# Nanobody recognition of small ribosomal subunit protein bS6

Target, bS6 from Gammaproteobacteria: MKHYEIVFLVHPDRKNQLATMIQNYKKIIESDGGQIHRLEDWGKRQLAYLINKVHKANYSLMNIECTKDALNKLTTSFRFNDAIIRYLIIKVNEPITAMSSILNKEQDLKKLPKINKYENKN

Starting nanobody, numbered sequentially along the chain: DVQLVESGGGVVQPGGSLRLSCVASGYTDGIYWMGWYRQAPGKEREKVAHITMGGNTDYADSAKGRFTISRDESKNTVYLQMNSLRPEDTAAYYCRAFDVLNWENYWGQGTLVTVSS

Predicted structure:
Amino acid sequence: MKHYEIVFLVHPDRKNQLATMIQNYKKIIESDGGQIHRLEDWGKRQLAYLINKVHKANYSLMNIECTKDALNKLTTSFRFNDAIIRYLIIKVNEPITAMSSILNKEQDLKKLPKINKYENKN
Amino acid sequence: DVQLVESGGGVVQPGGSLRLSCVASGYTDGIYWMGWYRQAPGKEREKVAHITMGGNTDYADSAKGRFTISRDESKNTVYLQMNSLRPEDTAAYYCRAFDVLNWENYWGQGTLVTVSS
Repeated sequence: MKHYEIVFLVHPDRKNQLATMIQNYKKIIESDGGQIHRLEDWGKRQLAYLINKVHKANYSLMNIECTKDALNKLTTSFRFNDAIIRYLIIKVNEPITAMSSILNKEQDLKKLPKINKYENKN
Repeated sequence: DVQLVESGGGVVQPGGSLRLSCVASGYTDGIYWMGWYRQAPGKEREKVAHITMGGNTDYADSAKGRFTISRDESKNTVYLQMNSLRPEDTAAYYCRAFDVLNWENYWGQGTLVTVSS
């Protein structure tokens, strides 16, 4: 079994499907004795450019342990789901359970006024 | 825009050590992982190691046990400690960063490592 870190982007209008997607991914991963070690919702975020005609996406982080066969099935599920805008799969050397640094930075950014971003554009 | 600047390359004898550094600058809020790649003359560019912002690493088989990737938690800087260098490690070494907020790859210009017997 190997460990992976996955970021996937969900169409902002399809967030209500996320719980079902996660249950399907869990079934795929666990069917071969794998497990999900960390699952985070990074929320809706602005994209730097249009991807699949949207300016925003819901970001999710998932750390898994699975077989190669389960990973292939998971990748296929990402490719055929039109609610998935993008995904990134990175091999890692160990299970990860701690809160991600991206989520920690998001918590700090949500405390900053959004007006600051527009002022920096000037 | 994110810019990556490598340093620490040079000429060393076999068995020697070098420490490469890569500093990310600019709009770095979305840098998710950084890594090192290398390209020897006449060969394709290959991964050496990567590290996520959470500190999780992966190594190519050729680097395991000899190279260590690390990062400065308070800076967007990644290091590659290269020990027990061999002539086959001779290459241009490139820093790579991936930004998950912009969904963009960034590359440095490279730093040369020469291991000559």

All structures and changes in binding described here are predicted, not measured.

## Trial 1: W33Y

It seems that W33Y, placed in CDR1 of the starting design, is highly favorable to predicted binding. Tyrosine rests against target I90, as tryptophan did. Elsewhere, binder L101 reaches target I102, while binder Y32 leaves target V7 and I90, and binder V100 loses its backbone hydrogen bond to target Y59. The smaller ring may fit better, though these contacts hardly explain so large a gain. This variant becomes the reference, the design that later swaps are made on and compared with.

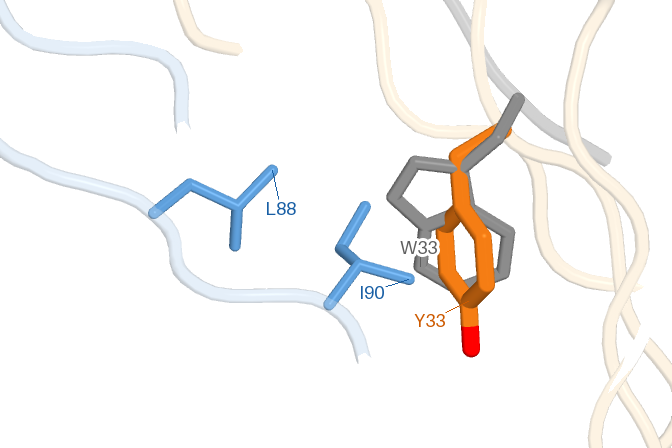
W33Y beside target L88 and I90, with the old side chain gray, the new one orange and target residues blue. The close-ups each come from a single predicted structure, whose polar contacts are dashed; the text goes by what most predictions agree on, which may be fewer bonds.

## Trial 2: N56S and W103N

For N56S with W103N, the predicted effect on binding is strongly unfavorable. In the reference, N56 of CDR2 touches target V92 and I96 and hydrogen-bonds to E94. W103 of CDR3 lies against target V7, L9, R86, Y87 and L88, with a backbone hydrogen bond to Y49. The variant cannot be placed reliably. Losing the broad indole ring is a plausible cause, but the two swaps are not separated here.

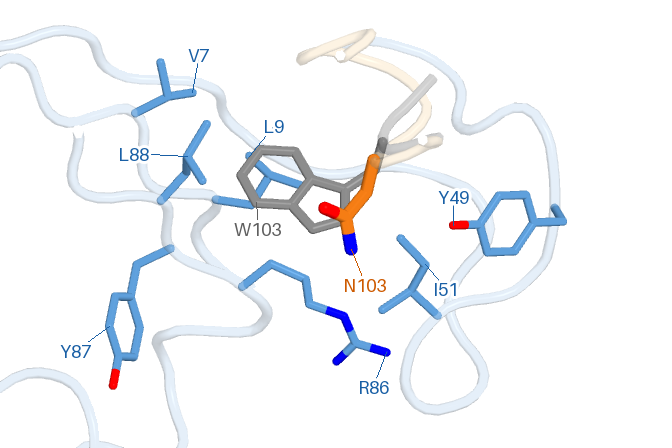
W103N laid onto the reference pose, near target L9, Y49, R86, Y87 and L88.

## Trial 3: Y27M and H50Q

The variant with Y27M and H50Q is predicted to bind about as well as the reference. Position 27 in CDR1 makes no lasting target contact with either side chain. In CDR2, glutamine keeps the histidine's packing on target I90 but drops its hydrogen bond to the K91 backbone. New contacts, from binder D29 to target K105 and binder L101 to target W42 and Y59, may compensate. Neither swap is kept.

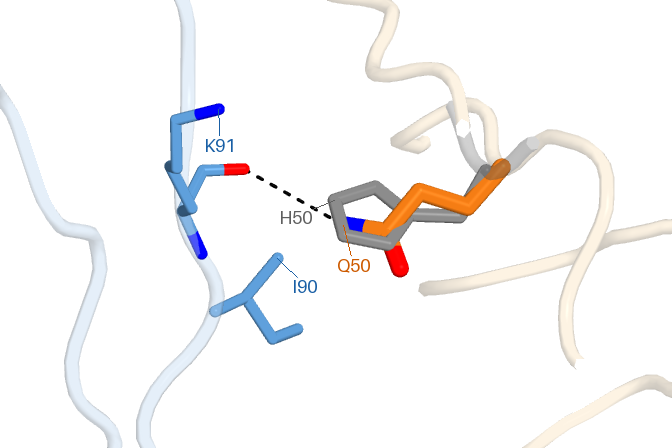
H50Q beside target I90 and K91.

## Trial 4: E104P

The binder with E104P falls far short of the reference in predicted binding. E104 of CDR3 leans on target Y49, and proline loses that contact, although binder M53 gains one with target I102 and binder V100 with target V7. Proline also restricts the backbone and lacks an amide hydrogen, so it may distort the loop next to binder W103.

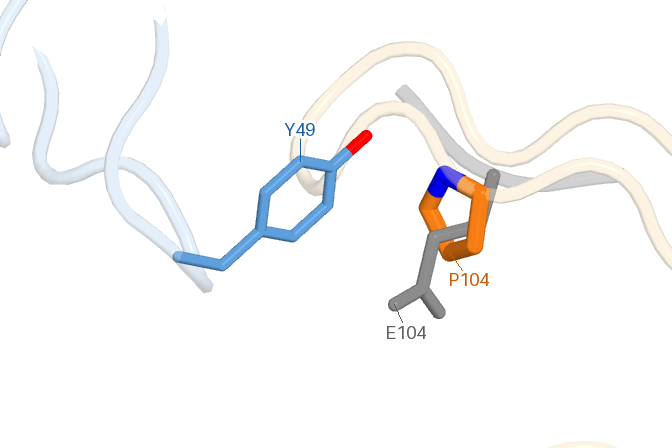
E104P beside target Y49.

## Trial 5: D58Y

With D58Y introduced, predicted affinity falls. D58 of CDR2 forms a salt bridge with target K91; tyrosine still touches the lysine but cannot pair with its charge. The binder shifts, regaining the V100 backbone bond to target Y59 and losing the L101 contact with target I102. Packing alone is apparently a poor substitute for the ion pair, and D58 stays.

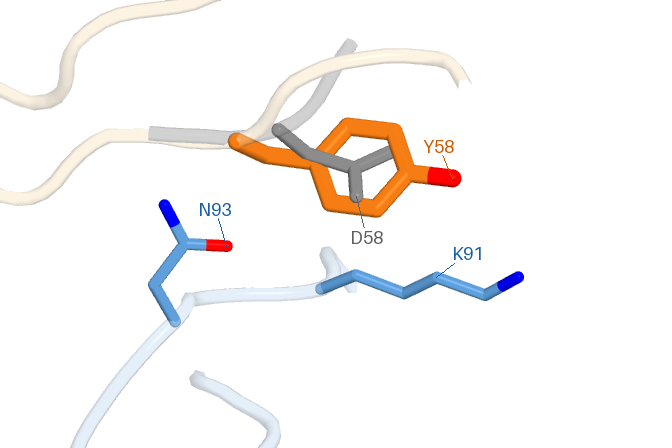
D58Y near target K91 and N93.

## Trial 6: W103D

It seems that W103D, placed in the reference, is very unfavorable to predicted binding. No dependable pose emerges. Tryptophan covers target V7, L9 and L88 along with R86 and Y87, whereas aspartate is too short to span this largely nonpolar patch and costly to remove from water. The nearby target arginine does not appear to rescue it.

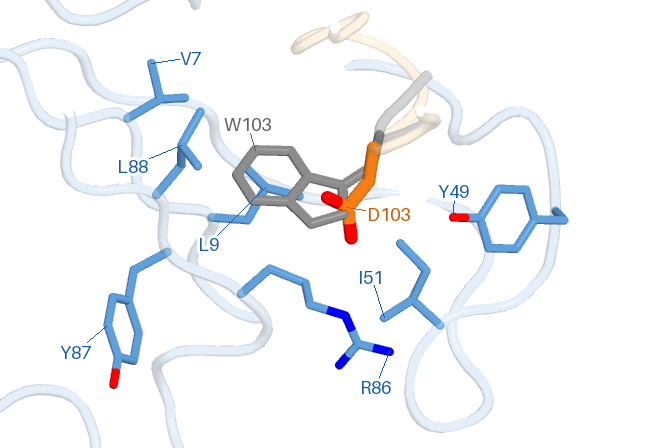
W103D laid onto the reference pose, near target V7, L9, R86, Y87 and L88.

## Trial 7: T52Y and W103Y

For T52Y with W103Y, the computed effect is strongly unfavorable, and the binder's position becomes uncertain. In the reference, T52 of CDR2 only grazes target E5 and V92, while W103 fills the patch around target L9 and L88. Tyrosine keeps position 103 aromatic but smaller, and adds bulk at 52. Either change could be responsible.

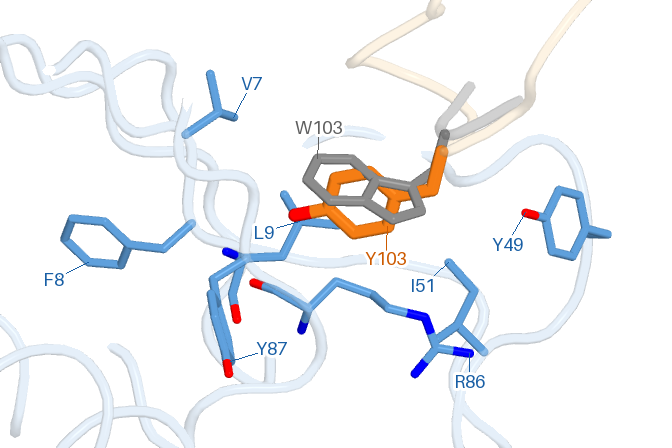
W103Y laid onto the reference pose, near target V7, L9, R86 and Y87.

## Trial 8: M53P

The M53P variant is predicted to be a better binder than the reference. Methionine in CDR2 just brushes target S101, and proline brushes both S101 and E5. Binder V100 now meets target V7, and binder L101 trades target R45 for Y59, while binder Y32 leaves target I102 and binder W103 leaves target V7. With so little direct contact, proline may help by holding CDR2 in a suitable shape. M53P joins W33Y in the reference.

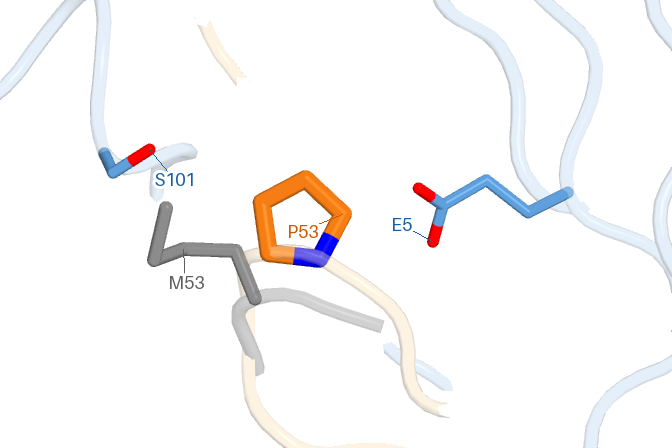
M53P near target E5 and S101.

## Trial 9: Y33M

The binder with Y33M is predicted to underperform the reference by a wide margin. In the current reference, Y33 hydrogen-bonds to target E5 and packs against E5, L88 and I90. Methionine holds none of these contacts. The pose moves, parting binder N56 from its bond to target E94 and binder V100 from target V7. This site probably wants a flat ring bearing a well-placed hydrogen-bond donor.

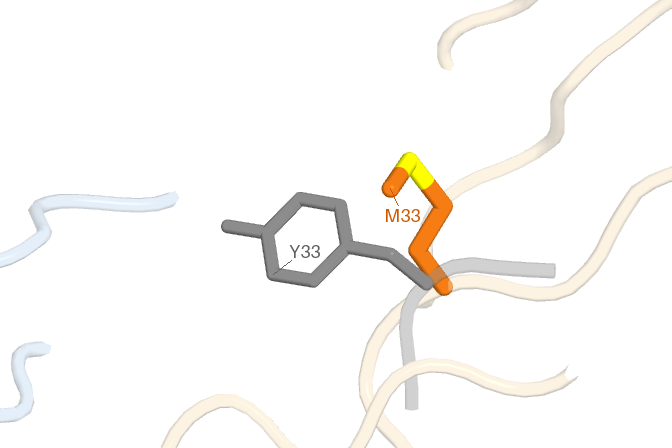
Y33M with the old binder laid onto the new pose and no target residue close enough to draw.

## Trial 10: W103D and E104R

With W103D and E104R introduced, predicted affinity drops steeply. The reference's CDR3 contacts, from W103 to target L9 and R86 through L88 and from E104 to target Y49, give way to an uncertain pose. W103D alone was already disruptive in trial 6, so the arginine offers no rescue, and its own effect is unknown.

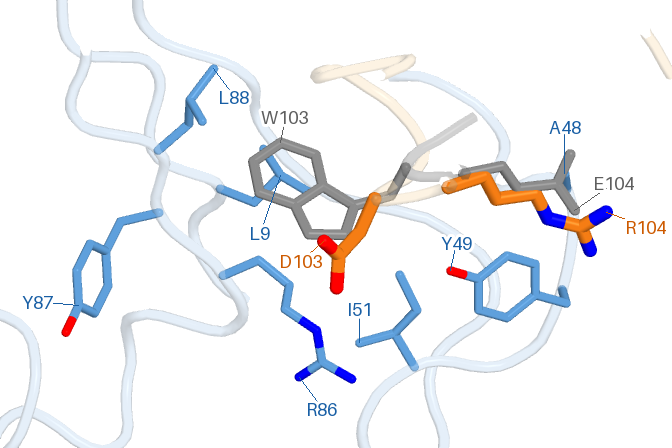
W103D and E104R laid onto the reference pose, near target L9, Y49, R86 and L88.

## Trial 11: T52Y and N56S

It seems that T52Y and N56S together are highly unfavorable to predicted binding. Position 52 moves from target E5 to I90. Serine at 56 bonds to the target N93 backbone, giving up the asparagine's contacts with V92, E94 and I96. In the shifted complex, binder Y33 loses target E5 and I90, and binder Y32 takes over the E5 hydrogen bond while meeting target V7 and L88. The replacement contacts appear to be a poor exchange.

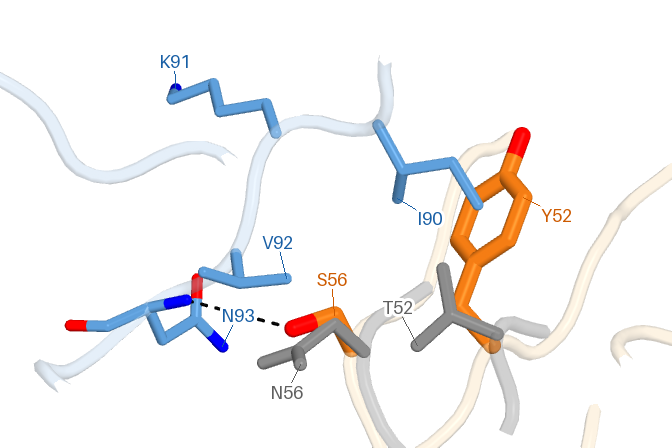
T52Y and N56S near target I90, V92 and N93, with the old binder laid onto the new pose.

## Trial 12: V100F

For V100F, the predicted effect is strongly unfavorable. Valine in CDR3 touches only target V7. Phenylalanine reaches target V7, L9, Y59, R86, Y87 and L88 and makes a backbone hydrogen bond to R86, but the binder docks differently. Much of that surface belongs to binder W103 in the reference, so the two rings may compete. More contacts for one residue need not improve the whole interface.

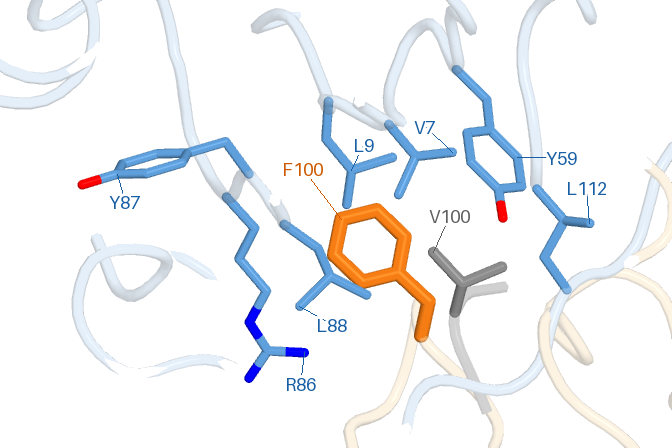
V100F among target V7, L9, Y59, R86, Y87 and L88.

## Trial 13: T52Y

The T52Y variant is predicted to bind far less well than the reference. Tyrosine again leaves the threonine's partner, target E5, for I90. The binder shifts, H50 loses target I90, and Y33 yields its bond with target E5 to Y32. This swap alone thus reproduces much of the disturbance in trial 11, probably because a large ring crowds its neighbors.

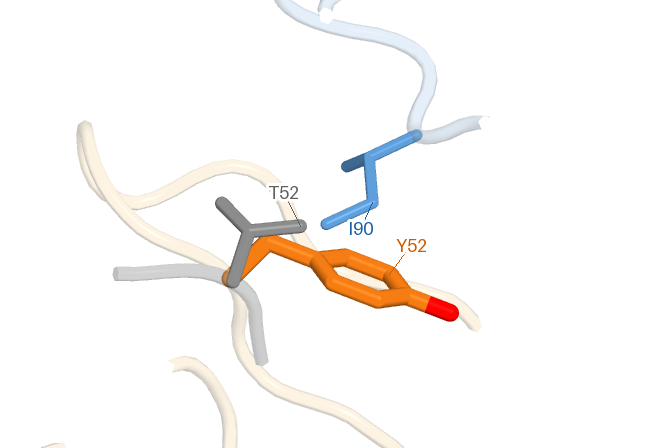
T52Y beside target I90, with the old binder laid onto the new pose.

## Trial 14: I31M and N56Y

The binder with I31M and N56Y is predicted to outbind the reference. In CDR1, isoleucine only skims target S101, I102 and K105, whereas the longer, flexible methionine settles against W42 and I102. In CDR2, tyrosine gives up the asparagine's hydrogen bond to target E94 but lies across V92, E94 and I96. Both swaps plausibly bury more nonpolar surface, though neither can be credited alone. Both enter the reference.

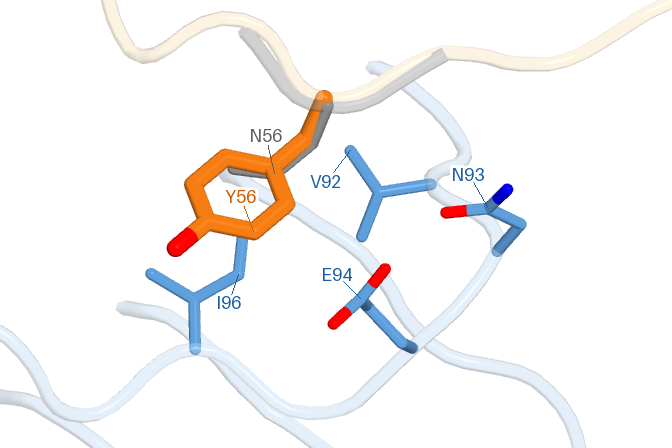
N56Y beside target V92, N93, E94 and I96.

## Trial 15: Y33L and D58E

With Y33L and D58E introduced, predicted affinity falls sharply. Leucine keeps target I90 but loses L88 and the E5 hydrogen bond. Glutamate still touches target K91, yet the salt bridge disappears, suggesting that reach matters as well as charge. Binder T57 also loses its hydrogen bonds to target N93, and binder Y56 slips off target V92, while binder W103 regains target V7. Either swap may contribute to the decline.

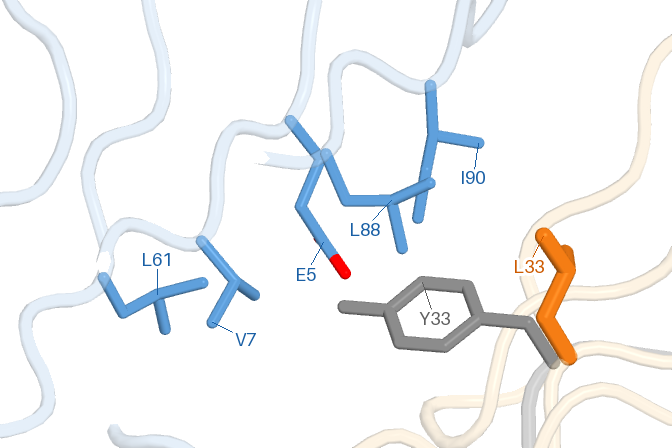
Y33L near target E5, L88 and I90.

## Trial 16: Y56E and V100F

It seems that Y56E with V100F is very unfavorable to predicted binding, leaving no trustworthy pose. Glutamate replaces the ring that covers target V92, E94 and I96, and might be repelled by E94. However, V100F, which enlarges the residue on target V7, was already harmful in trial 12, so the glutamate's share is unclear.

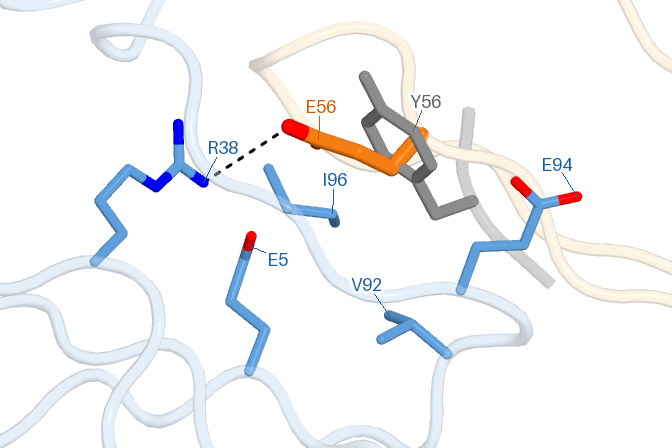
Y56E near target V92, E94 and I96.

## Trial 17: W103L

For W103L, the computed effect is strongly unfavorable, and the binder finds no well-defined position. Leucine is nonpolar but has much less surface to lay against target L9, R86, Y87 and L88. Together with the other swaps at binder position 103, this suggests that the patch needs the size and flat shape of tryptophan.

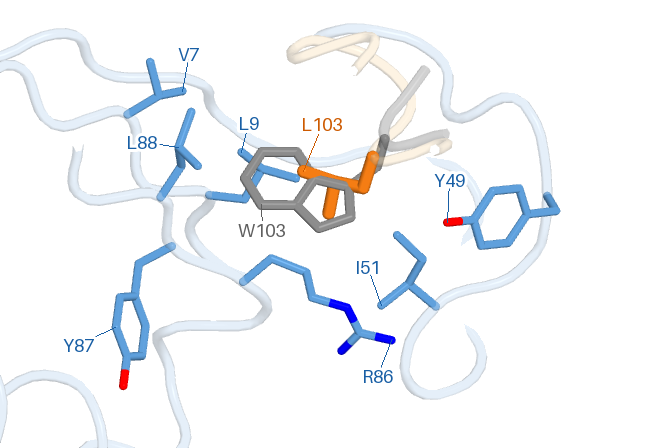
W103L laid onto the reference pose, near target L9, R86, Y87 and L88.

## What the target wants from a binder

The best design overall comes from trial 14 and carries I31M, W33Y, M53P and N56Y. Its interface is modelled with confidence, and it is predicted to bind far better than the starting nanobody.

Final sequence: DVQLVESGGGVVQPGGSLRLSCVASGYTDGMYYMGWYRQAPGKEREKVAHITPGGYTDYADSAKGRFTISRDESKNTVYLQMNSLRPEDTAAYYCRAFDVLNWENYWGQGTLVTVSS

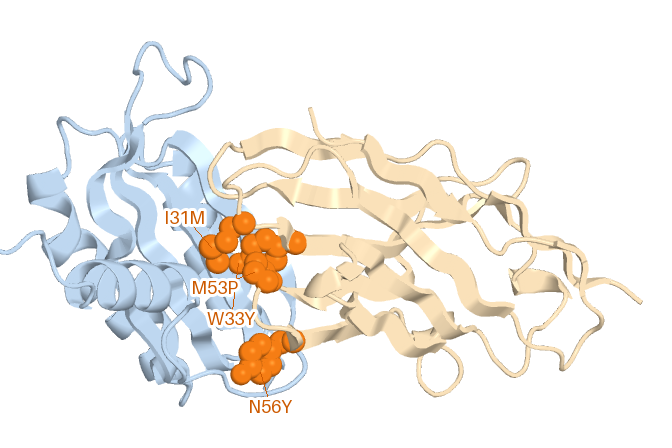
The final complex, with the target pale blue, the binder pale orange and side chains that differ from the start as orange spheres.

The predictions favor a binder that covers the nonpolar faces of the target's strands and makes polar contacts at their margins. The clearest preferences are tryptophan at binder position 103, over target L9 and R86 through L88, and tyrosine at 33, bonded to target E5 and resting on L88 and I90. Aspartate at 58 pairs with target K91, beside the hydrogen bonds from binder T57 to target N93.

Around this core, the models favor proline at binder position 53 and, as a pair, methionine at 31 against target W42 and I102 with tyrosine at 56 across target V92, E94 and I96. Binder positions 27 and 50 tolerate the one combination tried.

The predictions argue against large rings at binder positions 52 and 100, where threonine and valine fit, and against proline at 104. They also disfavor smaller side chains at 103, aliphatic ones at 33, and swaps that break the salt bridge at 58. Added bulk appears useful only where it leaves the central contacts in place.